# Designing a nanobody against a glutaredoxin-like domain

The target, a glutaredoxin-like domain from Thermoleophilaceae: MTGEELVFVGKAGCHLCLERAEWVRAAARSRGLRLVELDASLDPALERLYGRRVPVLLHRERVLAELDFGPDELASALDRLIA

The starting nanobody, numbered sequentially along its chain: QVQLVESGGGLVQAGDSLRLSCAASGRTDGIRAMGWFRQAPGKERERVASINSIIGYTDYADSVKGRFTISRDNAKRTLYLQMNTLKPEDTAVYYCAAVSRNFNAYWGQGTQVTVSS

Here is the predicted structure of the unmutated complex.
């Protein structure tokens, strides 16, 4: 990863993840941002770092949004990123 | 909804190579990541290797780096694990796992790999 993409981390069984992943996918696509999706279920390092914090959206290893974020919060974070 | 079937396990000698296959069937169009796990008798199951299905990003456990290679053939819906320079400590049941874009996890029933010294 070059550090320029958005990184979304989820895991199997995460009730908050599906709806937020759909929001993140749409918001990234509409802004021309590249998105990498990772899963903590298959990666012990991700599980240790983010397993209790999923869903997590990152850019350059900084958290833009996590857990129970809403669509307006997401849009604001992404708009600040590309401004 | 997704079935995973491993094959290619067996009894080999230390230093040998072996290639495991994992055939995926059912609703496989939503699988975003796959991986290989293993469990030796009396030990916890550990991740061996994983691959992100969209961008091909791979990662490996330290104990297998340089010896094992994960790969995928999307047309055949098959995940592979090439295991070179096998050691007795690689002896385990090897499991294929997959995670969908809807955050469901699927597991195969496993294939035994036994490496004699």
């Amino acid at each position: 990863m070059t550090g320029e993409e958005l990184v979304f981390v989820g895991k199997a069984g995460c009730h908050l993840c599906l709806e937020r992943a759909e929001w993140v996918r749409a918001a990234a696509r509409s802004r021309g941002l590249r998105l990498v999706e990772l899963d903590a279920s298959l990666d012990p390092a991700l599980e240790r770092l983010y397993g209790r914090r999923v869903p997590v959206l990152l850019h350059r290893e900084r958290v833009l949004a996590e857990l129970d974020f809403g669509p307006d919060e997401l849009a604001s974070a992404l708009d600040r990123l590309i401004a | 909804q997704v079935q995973l079937v491993e094959s290619g396990g067996g009894l080999v000698q230390a230093g040998d190579s072996l290639r495991l296959s994992c055939a995926a069937s059912g609703r496989t169009d939503g699988i975003r990541a796959m991986g290989w796990f293993r469990q030796a008798p009396g030990k916890e199951r550990e991740r061996v290797a994983s691959i992100n299905s969209i961008i091909g990003y791979t990662d490996y456990a330290d104990s297998v780096k340089g010896r094992f290679t994960i790969s995928r053939d999307n047309a055949k819906r098959t995940l592979y694990l090439q295991m070179n320079t096998l050691k007795p400590e690689d002896t385990a049941v090897y499991y294929c796992a997959a995670v969908s874009r809807n955050f469901n996890a699927y597991w195969g029933q496993g294939t035994q790999v036994t490496v004699s010294s």

Every structure and binding outcome here is predicted, not measured.

## R32N and R101G

Problem: What happens when the binder gives up arginines in CDR1 and CDR3?

Solution: Predicted binding is sharply reduced. Both arginines formed salt bridges to target Glu37, with Arg32 also reaching Asp39 and Arg101 hydrogen-bonding through its backbone to Arg25. The mutant has no reliable pose, plausibly because neutral replacements cannot pair with those acids.

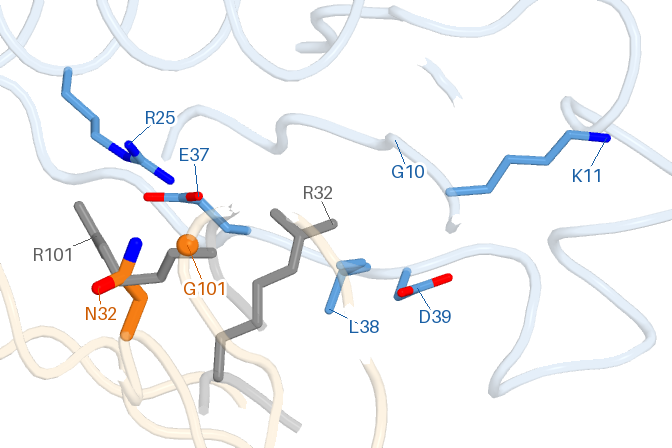
R32N and R101G near target Arg25, Glu37 and Asp39, with old side chains gray, new ones orange and target residues blue. Here and below, any dashes link polar atoms that lie close in one sampled model; the discussion ignores those that don't recur across predictions.

## S53V and N102R

Problem: How does valine in CDR2 fare alongside arginine in CDR3?

Solution: Predicted binding is improved, making this mutant the incumbent. Asn102 only grazed target Leu18, whereas arginine's long stem packs against it. Position 53 makes no lasting contact either way, so Arg102 is the likelier contributor. Binder Phe103 loses its contact with target Lys11.

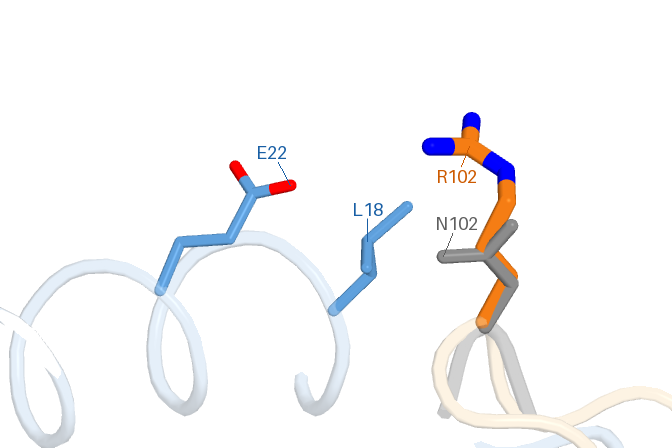
N102R beside target Leu18 and Glu22.

## R32S, N52T and A105V

Problem: What comes of one swap in each CDR?

Solution: Predicted binding is reduced. Val105 packs more closely on target Ala12, but Ser32 drops the salt bridges and Thr52 loses the hydrogen bond to target Glu37's backbone. Binder Phe103 regains target Lys11 but loses its backbone bond to Gly13. The polar losses may outweigh the packing.

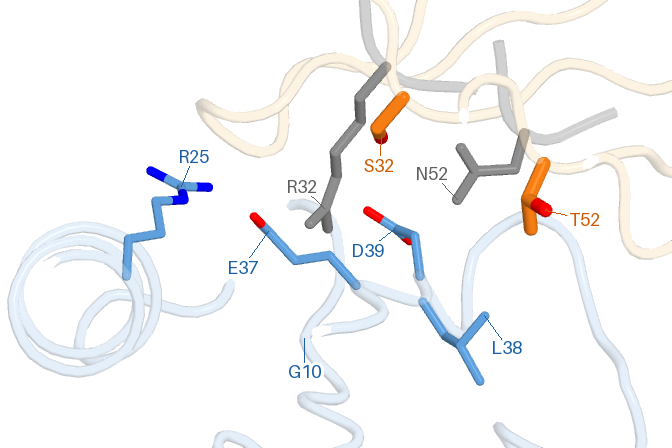
R32S and N52T near target Glu37, Leu38 and Asp39.

## I55L and A105D

Problem: What if CDR2 takes a leucine and CDR3 an aspartate?

Solution: The result is greatly reduced predicted binding, with no settled pose. Ile55 packed on target Val36, and Ala105 brushed Ala12. Leucine preserves hydrophobicity, so a charge beside that nonpolar alanine is the stronger suspect.

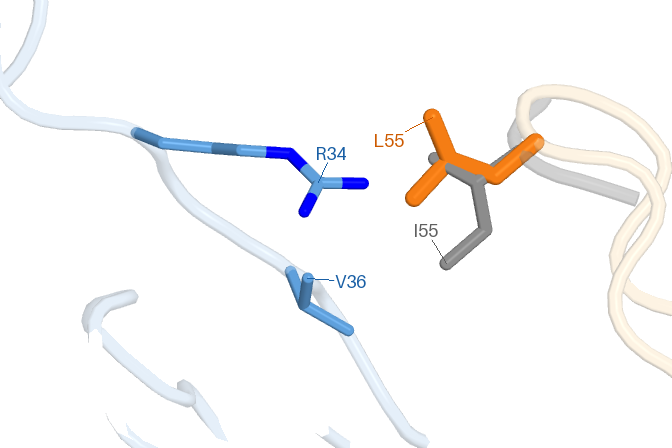
I55L, overlaid on the incumbent's pose, near target Arg34 and Val36.

## N52L, V99S and A105G

Problem: How does a larger CDR2 residue combine with two smaller CDR3 residues?

Solution: Predicted binding is strongly reduced, and placement becomes uncertain. Leucine cannot make Asn52's hydrogen bond, serine offers less than Val99 for packing on target Asp39 and Leu42, and glycine removes the methyl beside Ala12. Any of these could matter.

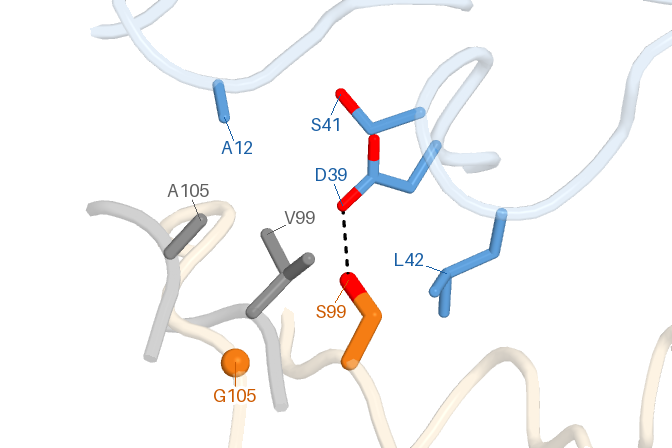
V99S and A105G near target Ala12, Asp39 and Leu42.

## N52S and N104S

Problem: Can serine stand in for asparagine in CDR2 and CDR3?

Solution: Predicted binding is reduced. The shorter Ser52 misses target Glu37's backbone, a likely cost even though binder Arg32 gains a hydrogen bond to Leu38's. Position 104 has no stable contact before or after.

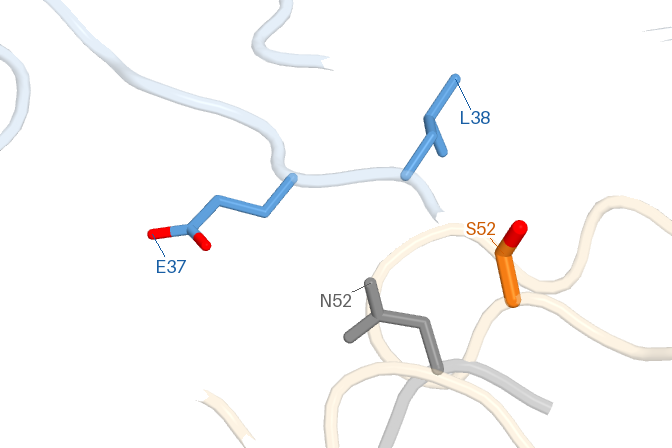
N52S beside target Glu37 and Leu38.

## R101E, R102L and F103M

Problem: What follows from replacing three consecutive CDR3 residues?

Solution: Predicted binding is heavily reduced, with no dependable pose. Phe103 filled a pocket of target Phe8, Gly10, Cys17, Leu18 and Ala21, which flexible methionine may fit poorly. The mutant also reverses the charge at 101, near target Glu37, and replaces Arg102's contact with Leu18.

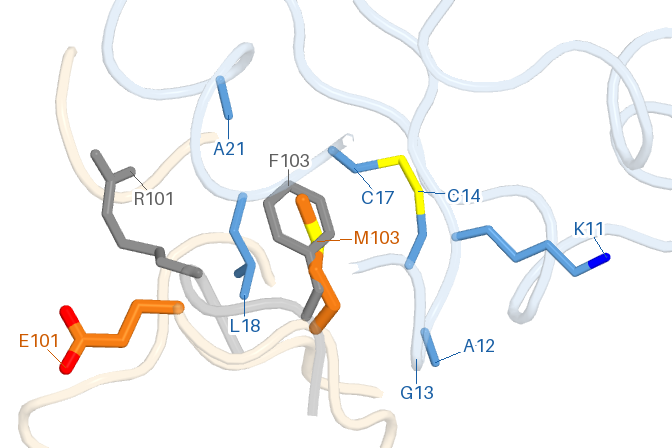
F103M and R101E, with target Cys17, Leu18 and Ala21.

## S50L, R101K and F103I

Problem: How does leucine in CDR2 pair with two CDR3 swaps that preserve charge and hydrophobicity?

Solution: Predicted binding is again much reduced, and no firm pose emerges. Branched isoleucine lacks Phe103's flat ring, lysine may not reproduce Arg101's packing on target Arg25, and Leu50 adds bulk where serine skimmed target Leu42.

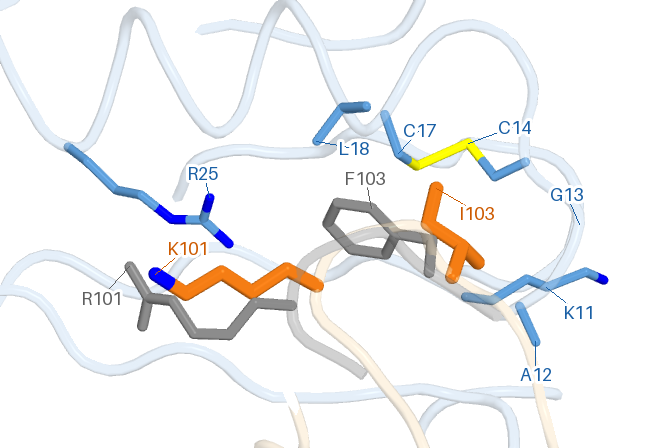
F103I and R101K, overlaid on the incumbent's pose, near target Cys17, Leu18 and Arg25.

## R32T, I54P and A105F

Problem: What do threonine in CDR1, proline in CDR2 and phenylalanine in CDR3 do together?

Solution: Predicted binding is improved, and all three swaps join the incumbent. Phe105 extends alanine's faint contact into packing on target Ala12, Ser41 and Leu42, while Pro54 newly grazes Val36 and Glu37. Binder Ala33 and Ser50 now pack on target Leu42, Ile55 reaches Met1, and Asp59 no longer crowds the like-charged Asp43. These gains apparently outweigh losing Arg32's salt bridges and Asn52's hydrogen bond.

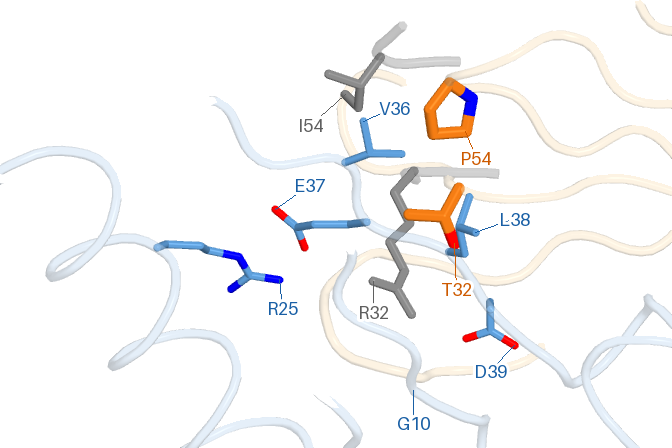
R32T and I54P near target Val36, Glu37 and Asp39.

## T32N and V99E

Problem: What happens with an amide in CDR1 and an acid in CDR3?

Solution: Predicted binding is sharply reduced, leaving the pose unresolved. Thr32 only brushed target Glu37 and Asp39, but Val99 packed on Asp39 and Leu42. Glutamate there would probably repel the first and suit the second poorly.

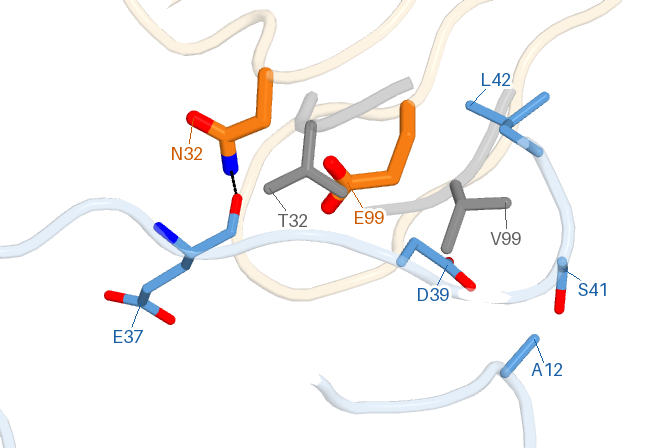
V99E and T32N near target Glu37, Asp39 and Leu42.

## P54G, D59S and F103V

Problem: How do smaller side chains fare across CDR2 and CDR3?

Solution: They leave predicted binding greatly reduced, without a credible pose. Valine is probably too small for Phe103's pocket. Glycine also removes Pro54's rigidity, and serine shortens Asp59, which packed on target Pro44.

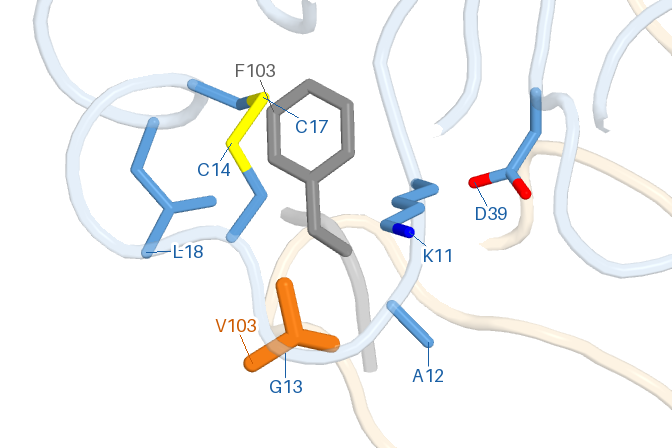
F103V near target Lys11, Cys17 and Leu18.

## A33V, G35L and A97W

Problem: What does extra bulk in CDR1 and at the base of CDR3 do?

Solution: Predicted binding is strongly reduced, with no clear placement. Ala33 packed on target Leu42, while Gly35 and Ala97 lightly touched it. Their small size probably leaves room for that leucine.

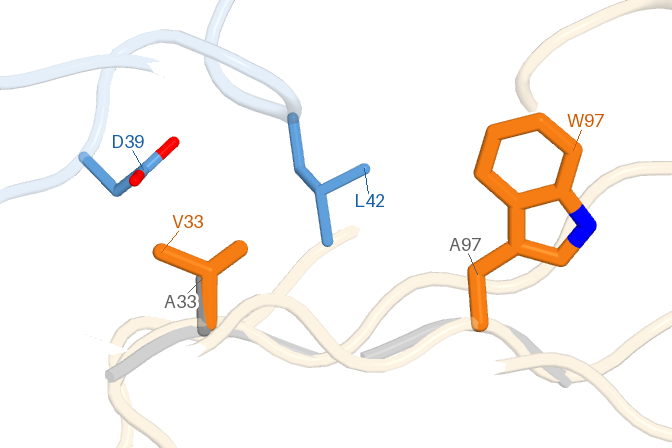
A33V and A97W, overlaid on the incumbent's pose, near target Asp39 and Leu42.

## I55L, Y57T and T58A

Problem: What comes of three swaps within CDR2?

Solution: Predicted binding is improved, so this mutant becomes the incumbent. Leu55 packs on target Met1 and Leu38 just as isoleucine did, Thr57 drops tyrosine's faint touch on Asp43, and position 58 remains out of contact. The contacts do not explain the gain, but leucine's acceptance here points further to Asp105 in the earlier pairing.

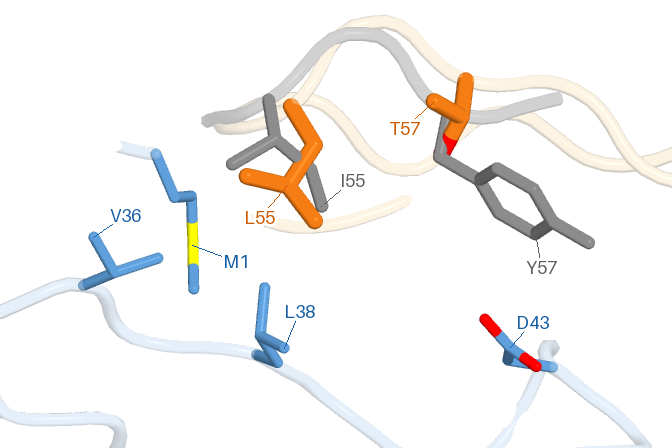
I55L and Y57T near target Met1, Leu38 and Asp43.

## G30S and S100L

Problem: What if CDR1 gains a serine and CDR3 a leucine?

Solution: Predicted binding is heavily reduced. Ser100 only grazed target Asp39, and neither new residue holds a contact. So small a contact change cannot explain the result, though altered loop shape might.

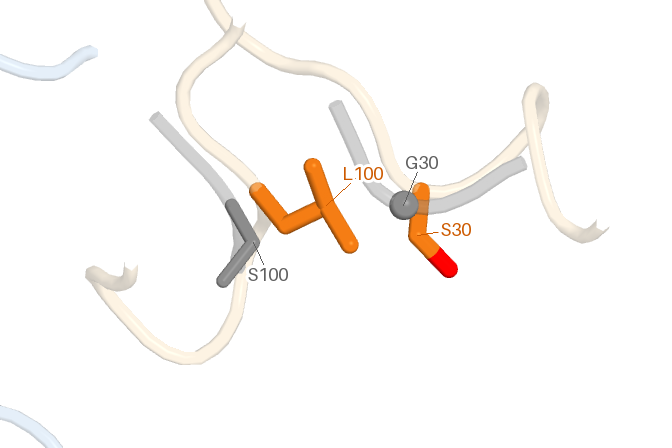
S100L and G30S, with no target residue close enough to draw.

## G35I and F103N

Problem: How does isoleucine in CDR1 combine with asparagine in CDR3?

Solution: Predicted binding is much reduced, and the pose is unreliable. Polar asparagine seems ill suited to Phe103's largely nonpolar pocket, while isoleucine may crowd target Leu42 where glycine left space.

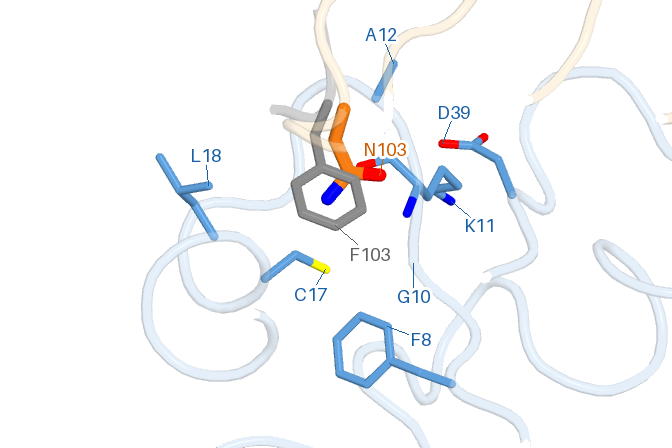
F103N, overlaid on the incumbent's pose, near target Phe8, Cys17 and Leu18.

## S50L, N52L and R101Y

Problem: What follows from two leucines in CDR2 and a tyrosine in CDR3?

Solution: The mutant has sharply reduced predicted binding and no settled pose. Leucine cannot supply the hydroxyl with which Ser50 likely bonds to target Leu42's backbone, and tyrosine cannot keep Arg101's salt bridge to Glu37. Asn52 only skimmed target Leu38 and Asp43.

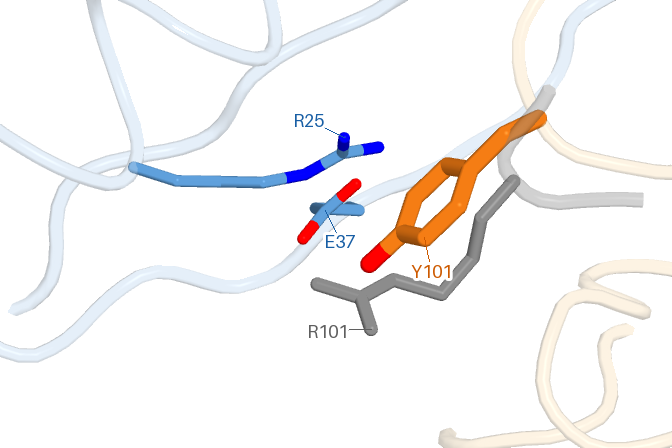
R101Y, overlaid on the incumbent's pose, beside target Arg25 and Glu37.

## S50N, R102W and F103L

Problem: What happens when CDR3's aromatic ring moves back one position and CDR2 takes an asparagine?

Solution: Predicted binding is greatly reduced. Asn50 keeps serine's contacts with target Leu42. Trp102 takes over much of the pocket, including target Phe8, Gly10 and Ala21, leaving Leu103 with only Leu18. Binder Arg101 stops packing on target Arg25, suggesting that the rearranged loop fits less well.

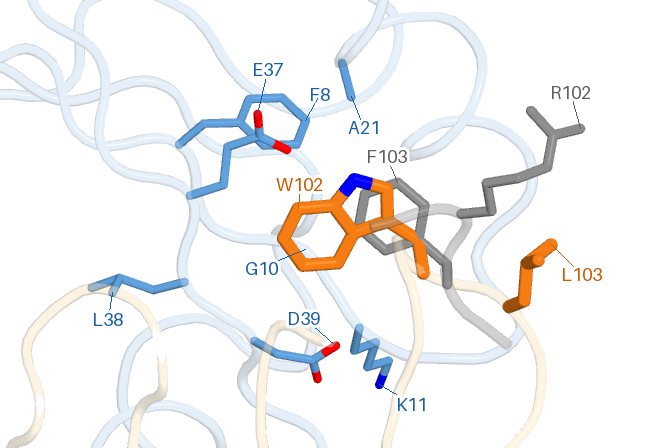
F103L and R102W near target Phe8, Gly10 and Ala21.

## G35L, N52S and R101K

Problem: How do leucine in CDR1, serine in CDR2 and lysine in CDR3 fare together?

Solution: Predicted binding is strongly reduced, with placement uncertain. Leu35 may obstruct target Leu42, and lysine keeps Arg101's charge but perhaps not its geometry against target Glu37 and Arg25. Ser52 replaces a residue with only light contacts.

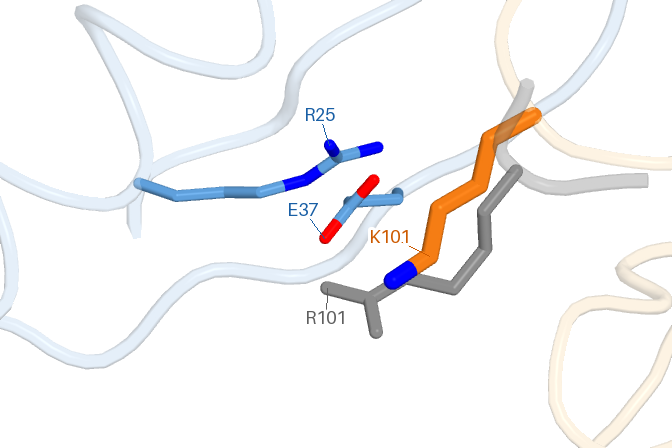
R101K, overlaid on the incumbent's pose, beside target Arg25 and Glu37.

## L55F and R102G

Problem: What does a ring in CDR2 do alongside glycine in CDR3?

Solution: Predicted binding is reduced. Phe55 keeps target Leu38 but trades Met1 for Val36, which binder Pro54 now also packs against. Gly102 hardly reaches target Leu18, so losing arginine's stem is a plausible cost.

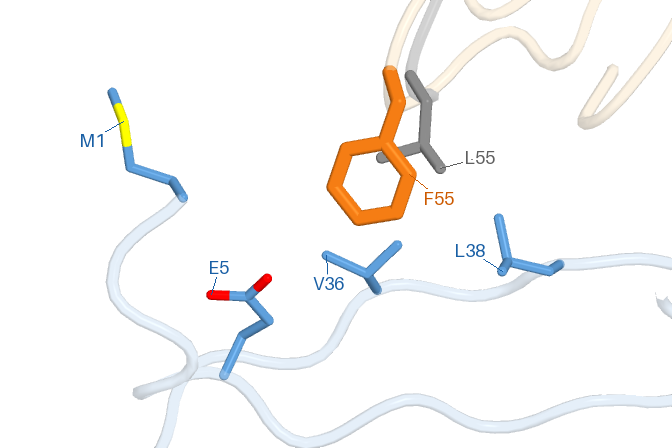
L55F near target Met1, Val36 and Leu38.

## What the predictions favor

The best design carries R32T, S53V, I54P, I55L, Y57T, T58A, N102R and A105F. Its interface is confidently modelled, and its predicted binding is greatly improved over the start.

Its sequence: QVQLVESGGGLVQAGDSLRLSCAASGRTDGITAMGWFRQAPGKERERVASINVPLGTADYADSVKGRFTISRDNAKRTLYLQMNTLKPEDTAVYYCAAVSRRFNFYWGQGTQVTVSS

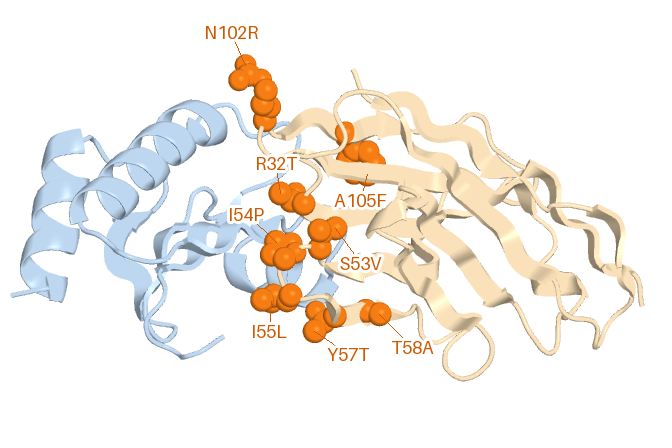
The final complex, with the target pale blue, the binder pale orange and changed side chains as orange spheres.

Because every mutant combines swaps, these preferences are inferences. The predictions favor phenylalanine at binder position 103, in the pocket lined by target Phe8, Gly10, Lys11, Cys17, Leu18 and Ala21. Flanking it, Arg102 lies on target Leu18, and Arg101 pairs with target Glu37 while packing on Arg25 despite their like charges.

Target Leu42 is the other anchor. Around it, the predictions favor small binder residues at 33, 35 and 97, a small polar Ser50, and hydrophobic Val99 and Phe105, supported by framework Phe37 and Arg47. Binder Pro54 and Leu55 add nonpolar cover over target Leu38, with Leu55 also reaching Met1.

The modelled outcomes argue against acids at binder positions 99 and 105, bulk in the space that receives target Leu42, and replacing Arg101 or Phe103, even with similar residues.